# Reading an antibody interface on a Fic-like C-terminal domain

The target was a filamentation induced by cAMP (Fic)-like C-terminal domain-containing protein, possibly just one domain of it.

Target: MIDEVTAVEGAPDVTDQVGTKQGLSKEQVDLLQTCVEEAPITRLMNVAGRSNRTKFRAAVLNPLLDSGLIEMTQPDSPRSPTQKYRLTALGKQILAKNKG

Starting antibody Fv: VH: QVQLQQPGAELVKPGASVKLSCKASGYYAQYLHLHWVKQRPGHGLEWIGEIDIHNGKTNYNEKIQKKATLTADKSSSTAFMQLSSLTSEDSAVYYCARDVNKTVFLVWGAGTTVTVSS VL: DILLTQSPAILSVSPGERVSFSCRASQSVGESLHWYQQRTNGSPRLLIKYIDELESGIPSRFSGSGSGTDFTLSINSVESEDIANYYCQQGKKGLITFGSGTKLEIK

Co-folded model of the target and the binder:
Amino acid sequence: MIDEVTAVEGAPDVTDQVGTKQGLSKEQVDLLQTCVEEAPITRLMNVAGRSNRTKFRAAVLNPLLDSGLIEMTQPDSPRSPTQKYRLTALGKQILAKNKG
Amino acid sequence: QVQLQQPGAELVKPGASVKLSCKASGYYAQYLHLHWVKQRPGHGLEWIGEIDIHNGKTNYNEKIQKKATLTADKSSSTAFMQLSSLTSEDSAVYYCARDVNKTVFLVWGAGTTVTVSS
Amino acid sequence: DILLTQSPAILSVSPGERVSFSCRASQSVGESLHWYQQRTNGSPRLLIKYIDELESGIPSRFSGSGSGTDFTLSINSVESEDIANYYCQQGKKGLITFGSGTKLEIK
């Protein structure tokens, strides 16, 4: 489940408790790690512990895509059954700084 | 949140050049990929081209006469478009916009109105 | 090269009516078809991405549909704030094309 309290407002205490200077939640870092190699949505959902695809897309996946941290391998066919997600150059930079 | 800042207006004479700016702000703005879109009064939107702020790579619309040269300053997260040999046909609003997945424009600047007048 | 044709150029409707905007592509765009609203003196604003995905913050009265080459934006109950020009846009093959636009007027 997306943490329900954060979907609309982004509960301030949740993100503050993660304590990252980049503002990434632990969930987001785990998803970026998963996208080091191309990953289908089902793997991302498993990593995030989410089972509702529509809610996962809206609350978790789309924010990562919109921020430019990950990208679709088939941008013209977002609903392709072979769609995968990978790190962008920005995503790689942010992940590398998070490890250091 | 990413924001794109553009100057509001430029008044220039025919035959001159003008350099328009689009300053991106927000986390990691120096990695953004920005597009330029022209809109003449009473007309629709016309894609001019795109630039990757980080590495300076450009892609231009082949269907229109090249009037624009796109550059970027990574340290200031600013994209530039120079328009040369201006005519009245170049009077337009010029927008910069940020894409997602190189296919859709999520964030738009307020646009710069260029007026070419004797 | 993919051309997008929007029709009609002007739609005139009364408040509360349902309205539909047509966008036709000269060849298939896959799902890379998006809709923007532009109010007078404003910048374009993303309404719908990938045919039918409503962008965050956009009222639910807006919806999109279509496939292949024939696409529709709909407003199920027009409000006065919807007075604007509406543009479709595709990004397939690394090229960006905007439709010709449809102006919405309220009678």

The site included helical target residues D66, S67, L90 and Q93, the I70–M72 strand, and the P75–R79 loop. Initially, the heavy chain met the helices and strand, while the light chain mostly covered the loop. Numbering runs sequentially along each chain, not by an antibody convention.

All structures and outcomes here were computed, and none was measured. Each candidate was built from and compared with the incumbent, the best design so far.

## Candidate 1

The mutations were heavy Y28→K and light E31→D/S32→T/Y50→E. Heavy Y28 had rested on target L90 and I94, while the light residues lined target D76–R79, with Y50 also reaching M72. The set was predicted to be very damaging, and no reliable pose emerged. Trading two aromatic rings for charges may have cost hydrophobic contact.

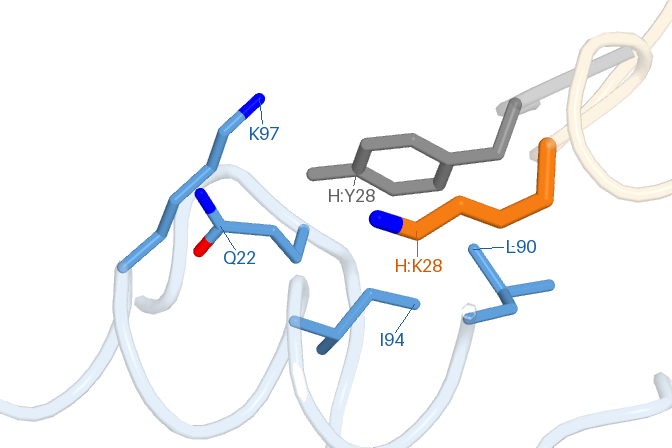
Heavy Y28→K overlaid on the earlier pose near target L90 and I94, with the old side chain gray, the new orange and the target blue. In every panel, a dashed line is a polar contact in that particular model; some don't hold up in repeat predictions, and the text doesn't count them.

## Candidate 2

Light G30→D replaced a CDR-L1 glycine that grazed target D76. It was predicted to improve binding and became the incumbent. The aspartate packed against D76 despite their like charges, and light S32 gained a hydrogen bond to D76, though heavy N101 lost one to the target M72 backbone. Closer fit apparently outweighed repulsion.

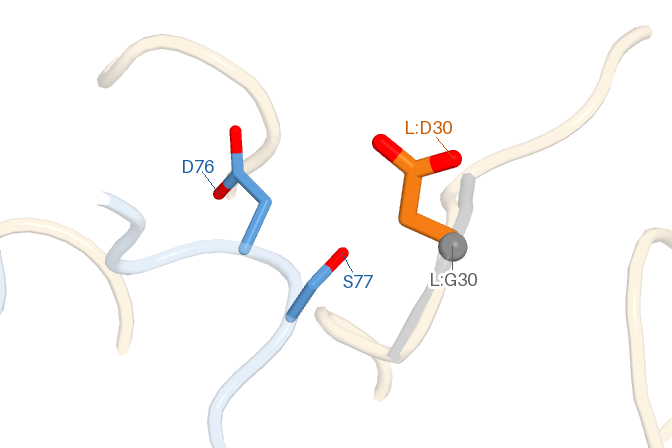
Light G30→D beside target D76 and S77.

## Candidate 3

This candidate carried heavy Y28→T and light E31→P/S32→F/Y50→L. Heavy Y28 had contacted target L69, L90 and I94, and the light residues had held D76–R79. Binding was predicted to be far weaker, with no dependable placement. Proline lacks both an amide hydrogen and a charge, so it may have broken light E31's backbone pairing and salt bridge.

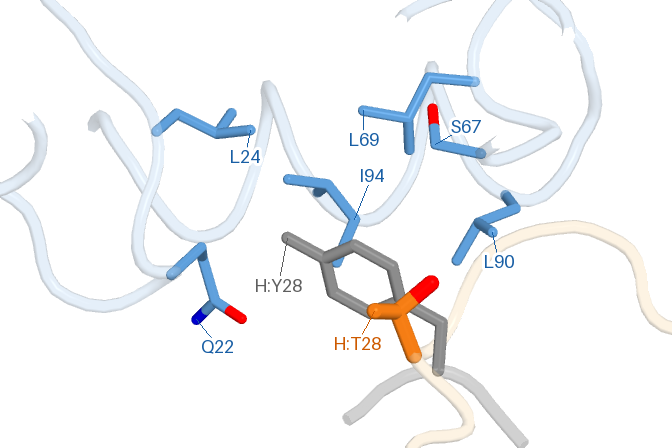
Heavy Y28→T overlaid on the earlier pose near target L69, L90 and I94.

## Candidate 4

Heavy Y27→W/Y31→P came with light S32→G/K49→L. Heavy Y31 had hydrogen-bonded to target Q93 and light S32 to D76, whereas the other two made only glancing contacts. The combination was predicted to be severely harmful and left the pose uncertain. Neither proline nor glycine could supply those side-chain bonds, a possible cause.

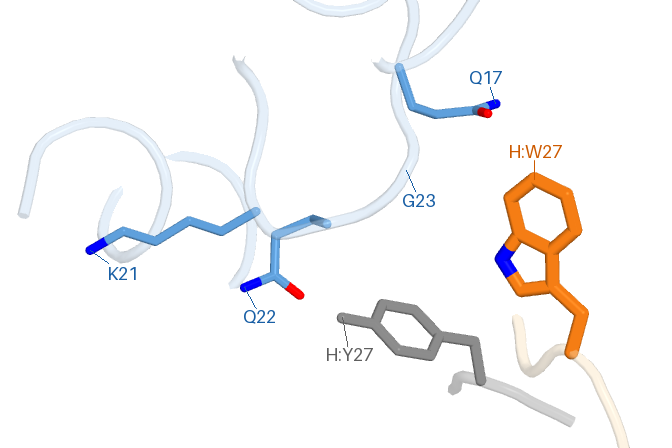
Heavy Y27→W overlaid on the earlier pose near target K21 and Q22.

## Candidate 5

Heavy T103→S altered a residue brushing target P75 and D76, and light D30→G removed the side chain packed on D76. The pair was predicted to impair binding. Heavy S103 had no stable contact, and light S32 lost its bond to D76. This mirrored candidate 2, suggesting that light D30 supported that bond.

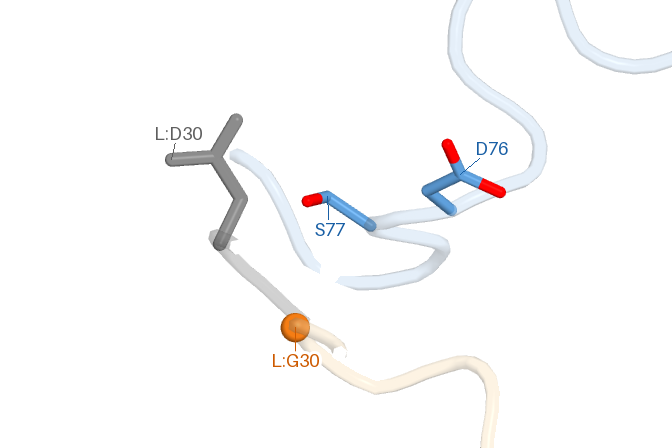
Light D30→G beside target D76 and S77.

## Candidate 6

Here heavy Y27→K/Y28→D joined light Y50→V/D52→E. Heavy Y27 had skimmed target Q22 and heavy Y28 had covered the L90 patch; light Y50 had lain on P78, and light D52 had paired with R79. Much weaker binding was predicted, without a trustworthy pose. Lost aromatic packing was a plausible cause.

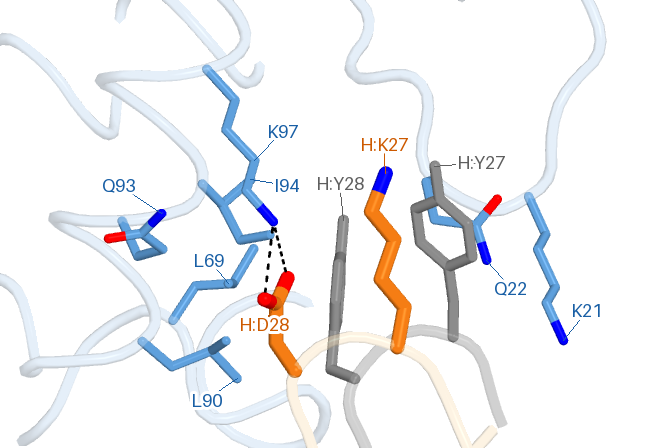
Heavy Y28→D/Y27→K near target Q22, L69, L90 and I94.

## Candidate 7

Light D52→Q changed a CDR-L2 residue that formed a salt bridge with target R79. This was predicted to be harmful. The neutral glutamine scarcely reached R79, so the lost charge pair probably explained the decline.

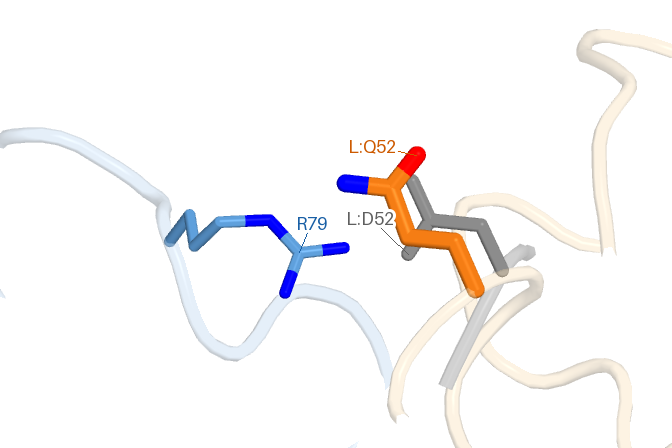
Light D52→Q beside target R79.

## Candidate 8

In light S56→R/K92→L, the serine had no steady target contact and the lysine lay against target D76. The pair was predicted to be advantageous and was carried forward. Light R56 stayed clear of the target, and L92 still packed on D76. The contacts did not explain the gain.

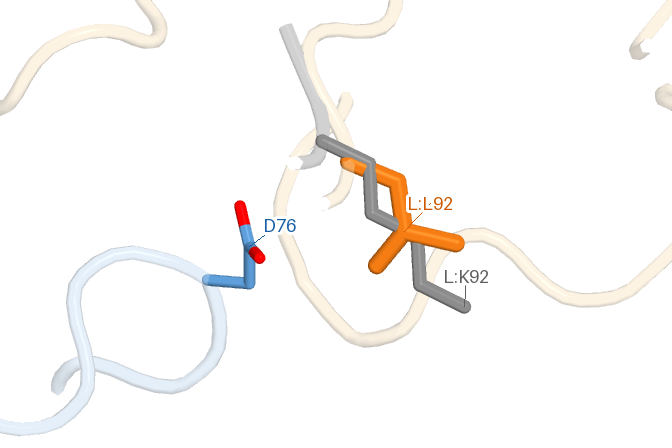
Light K92→L beside target D76.

## Candidate 9

Heavy Y27→F/Y31→R accompanied light E53→N/G91→A. Heavy Y27 had touched target G19 and K21, and heavy Y31 L90 and Q93; light E53 had paired with R57, and light G91 had grazed D76. The set was predicted to impair binding greatly. The pose shifted, heavy F27 moved to target S67, and heavy R31 kept a Q93 hydrogen bond but left L90. That lost packing may have contributed.

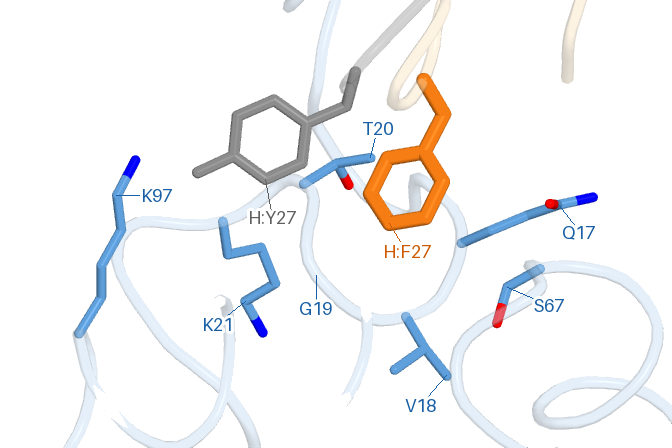
Heavy Y27→F with target G19, K21 and S67.

## Candidate 10

Heavy Y27→E/Y31→R/R98→I was combined with light L92→D. Besides the tyrosine contacts just described, heavy R98 had bonded to the target D66 backbone, and light L92 had packed on D76. These mutations were predicted to be highly damaging, and no convincing pose remained. Isoleucine could not replace that bond, and another acid near D76 may have added repulsion.

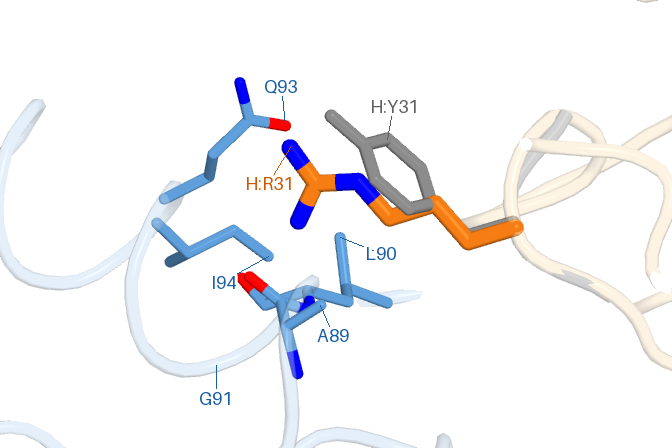
Heavy Y31→R overlaid on the earlier pose near target L90 and Q93.

## Candidate 11

Heavy Y27→N/Y31→V/T103→V and light D30→E changed the same tyrosines and two residues beside target D76. The candidate was predicted to bind much more weakly. Heavy N27 and V103 made no lasting contact, and heavy V31 kept target L90 but lost Q93. Light E30 bonded to target S77, while light S32 lost its D76 bond. The smaller CDR-H1 side chains probably covered too little surface.

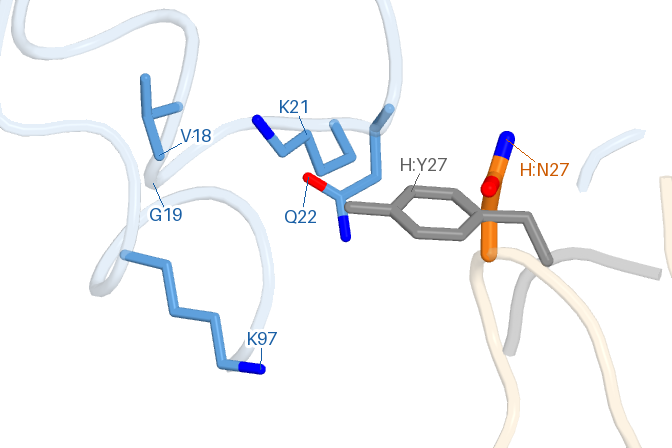
Heavy Y27→N near target G19 and K21.

## Candidate 12

Heavy Y31→T came with light E31→Y/K49→N/Y50→F. Light E31 and K49 had formed salt bridges with target R79 and D66, light Y50 had covered M72 and P78, and heavy Y31 had met L90 and Q93. A large loss of binding was predicted. The pose moved, and both bridges and the Q93 contact disappeared, although light F50 retained its packing. New hydrogen bonds elsewhere apparently could not compensate.

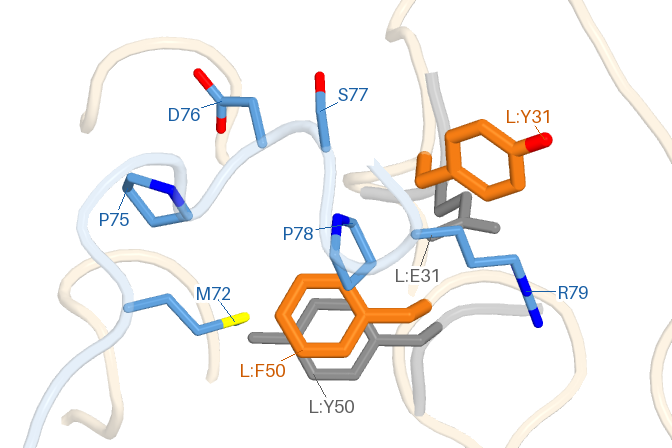
Light E31→Y/Y50→F with target M72 and P75–R79.

## Candidate 13

Heavy T103→I and light G91→Y enlarged two residues that lightly touched target D76, the former also P75. They were predicted to be very harmful, and the pose became unreliable. There may have been too little room beside this loop.

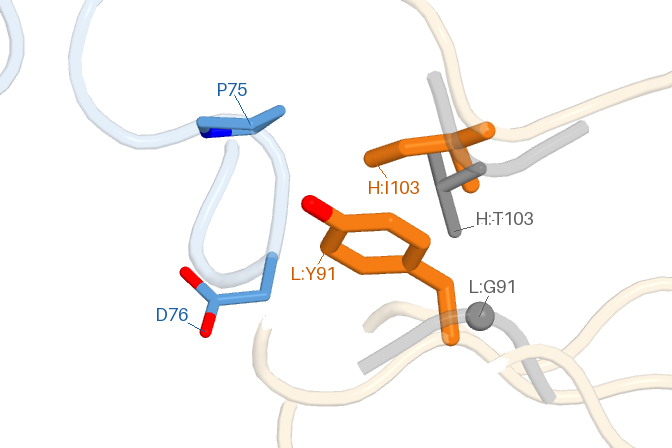
Heavy T103→I and light G91→Y near target P75 and D76.

## Candidate 14

The mutations were heavy N101→Q/L106→R and light E53→N/K93→N. Heavy N101 had packed on target M72 and heavy L106 on D66; light E53 had paired with R57, and light K93's backbone had bonded to D76. Predicted to bind more tightly, this candidate became the incumbent.

Heavy Q101 hydrogen-bonded to the backbones of target L65, I70 and M72, and heavy R106 took over from heavy R98 at the D66 backbone. Light N93 kept its backbone bond, while light N53 lost the salt bridge. Glutamine's extra reach offered an attractive explanation, but no candidate tested it alone.

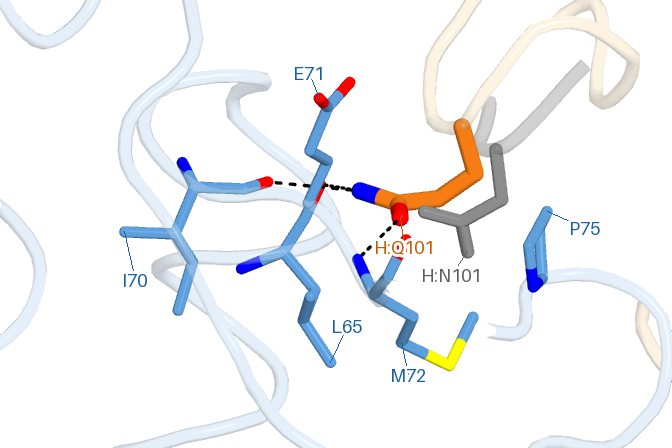
Heavy N101→Q with target L65 and I70–M72.

## Candidate 15

Heavy I53→L changed a CDR-H2 residue without steady target contact. It was predicted to be harmless but no real improvement, so the incumbent stayed. Leucine likewise remained away from the target.

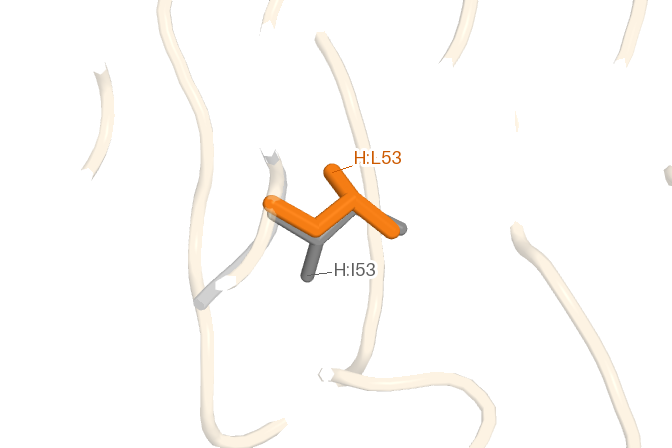
Heavy I53→L, with no target residue close enough to draw.

## Candidate 16

Heavy L32→Y/H54→S/D99→S joined light E55→Q. Heavy L32 had touched target V18, heavy H54 and D99 had no consistent contacts, and light E55 had sat near the like-charged target D66. The set was predicted to be helpful and was kept.

Heavy R106 gained a salt bridge with D66, light Y50 bonded to the target P75 backbone, and heavy Y32 grazed L90. Contacts with V18 were lost, as was a bridge from heavy K102 to target E71. Removing negative charge may have favored pairing with D66, though the mutations were not separated.

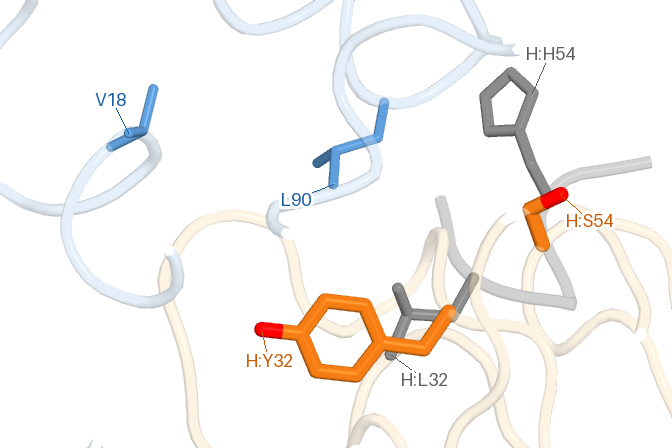
Heavy L32→Y/H54→S with target V18 and L90.

## Candidate 17

Light Y50→I replaced the ring that packed on target M72 and P78 and bonded to the P75 backbone. It was predicted to impair binding sharply. Isoleucine retained only P78, and light E31 lost its packing on S77. Hydrophobicity alone apparently could not replace tyrosine's reach and hydroxyl.

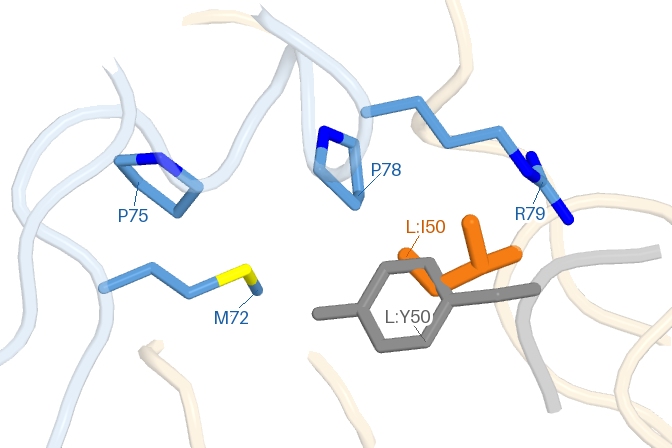
Light Y50→I with target M72, P75, P78 and R79.

## What the predictions favor

Candidate 16 was the best overall, with a confidently modelled interface and far better predicted binding than the start. It combined the mutations of candidates 2, 8, 14 and 16.

Final antibody Fv: VH: QVQLQQPGAELVKPGASVKLSCKASGYYAQYYHLHWVKQRPGHGLEWIGEIDISNGKTNYNEKIQKKATLTADKSSSTAFMQLSSLTSEDSAVYYCARSVQKTVFRVWGAGTTVTVSS VL: DILLTQSPAILSVSPGERVSFSCRASQSVDESLHWYQQRTNGSPRLLIKYIDNLQRGIPSRFSGSGSGTDFTLSINSVESEDIANYYCQQGLNGLITFGSGTKLEIK

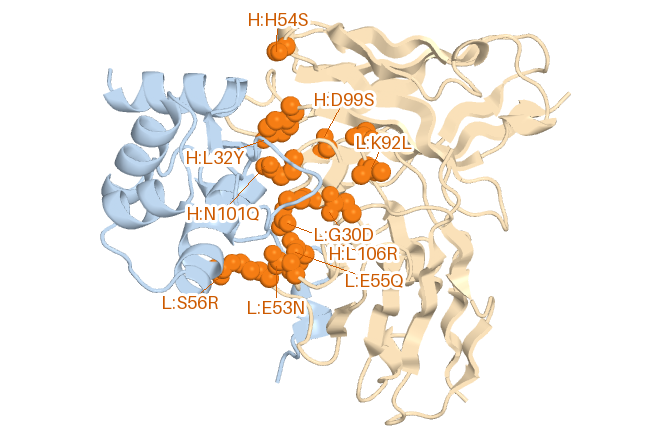
The final complex, with the target pale blue, the antibody pale orange and side chains differing from the start as orange spheres.

Single mutations gave the clearest evidence. The predictions favored tyrosine at light 50 spanning target M72 and P78, an acid at light 52 facing R79, and aspartate over glycine at light 30 beside D76.

Grouped mutations gave more tentative support to glutamine at heavy 101 for the target strand's backbone, and to positive charges at heavy 106 and light 49 around D66. They also favored retaining light E31 against R79, heavy Y28 and Y31 over L90 and Q93, and heavy Y27 beside K21.

The predictions argued against stripping away these rings, neutralizing the partners of target R79, or adding bulk at heavy 103 and light 91 together.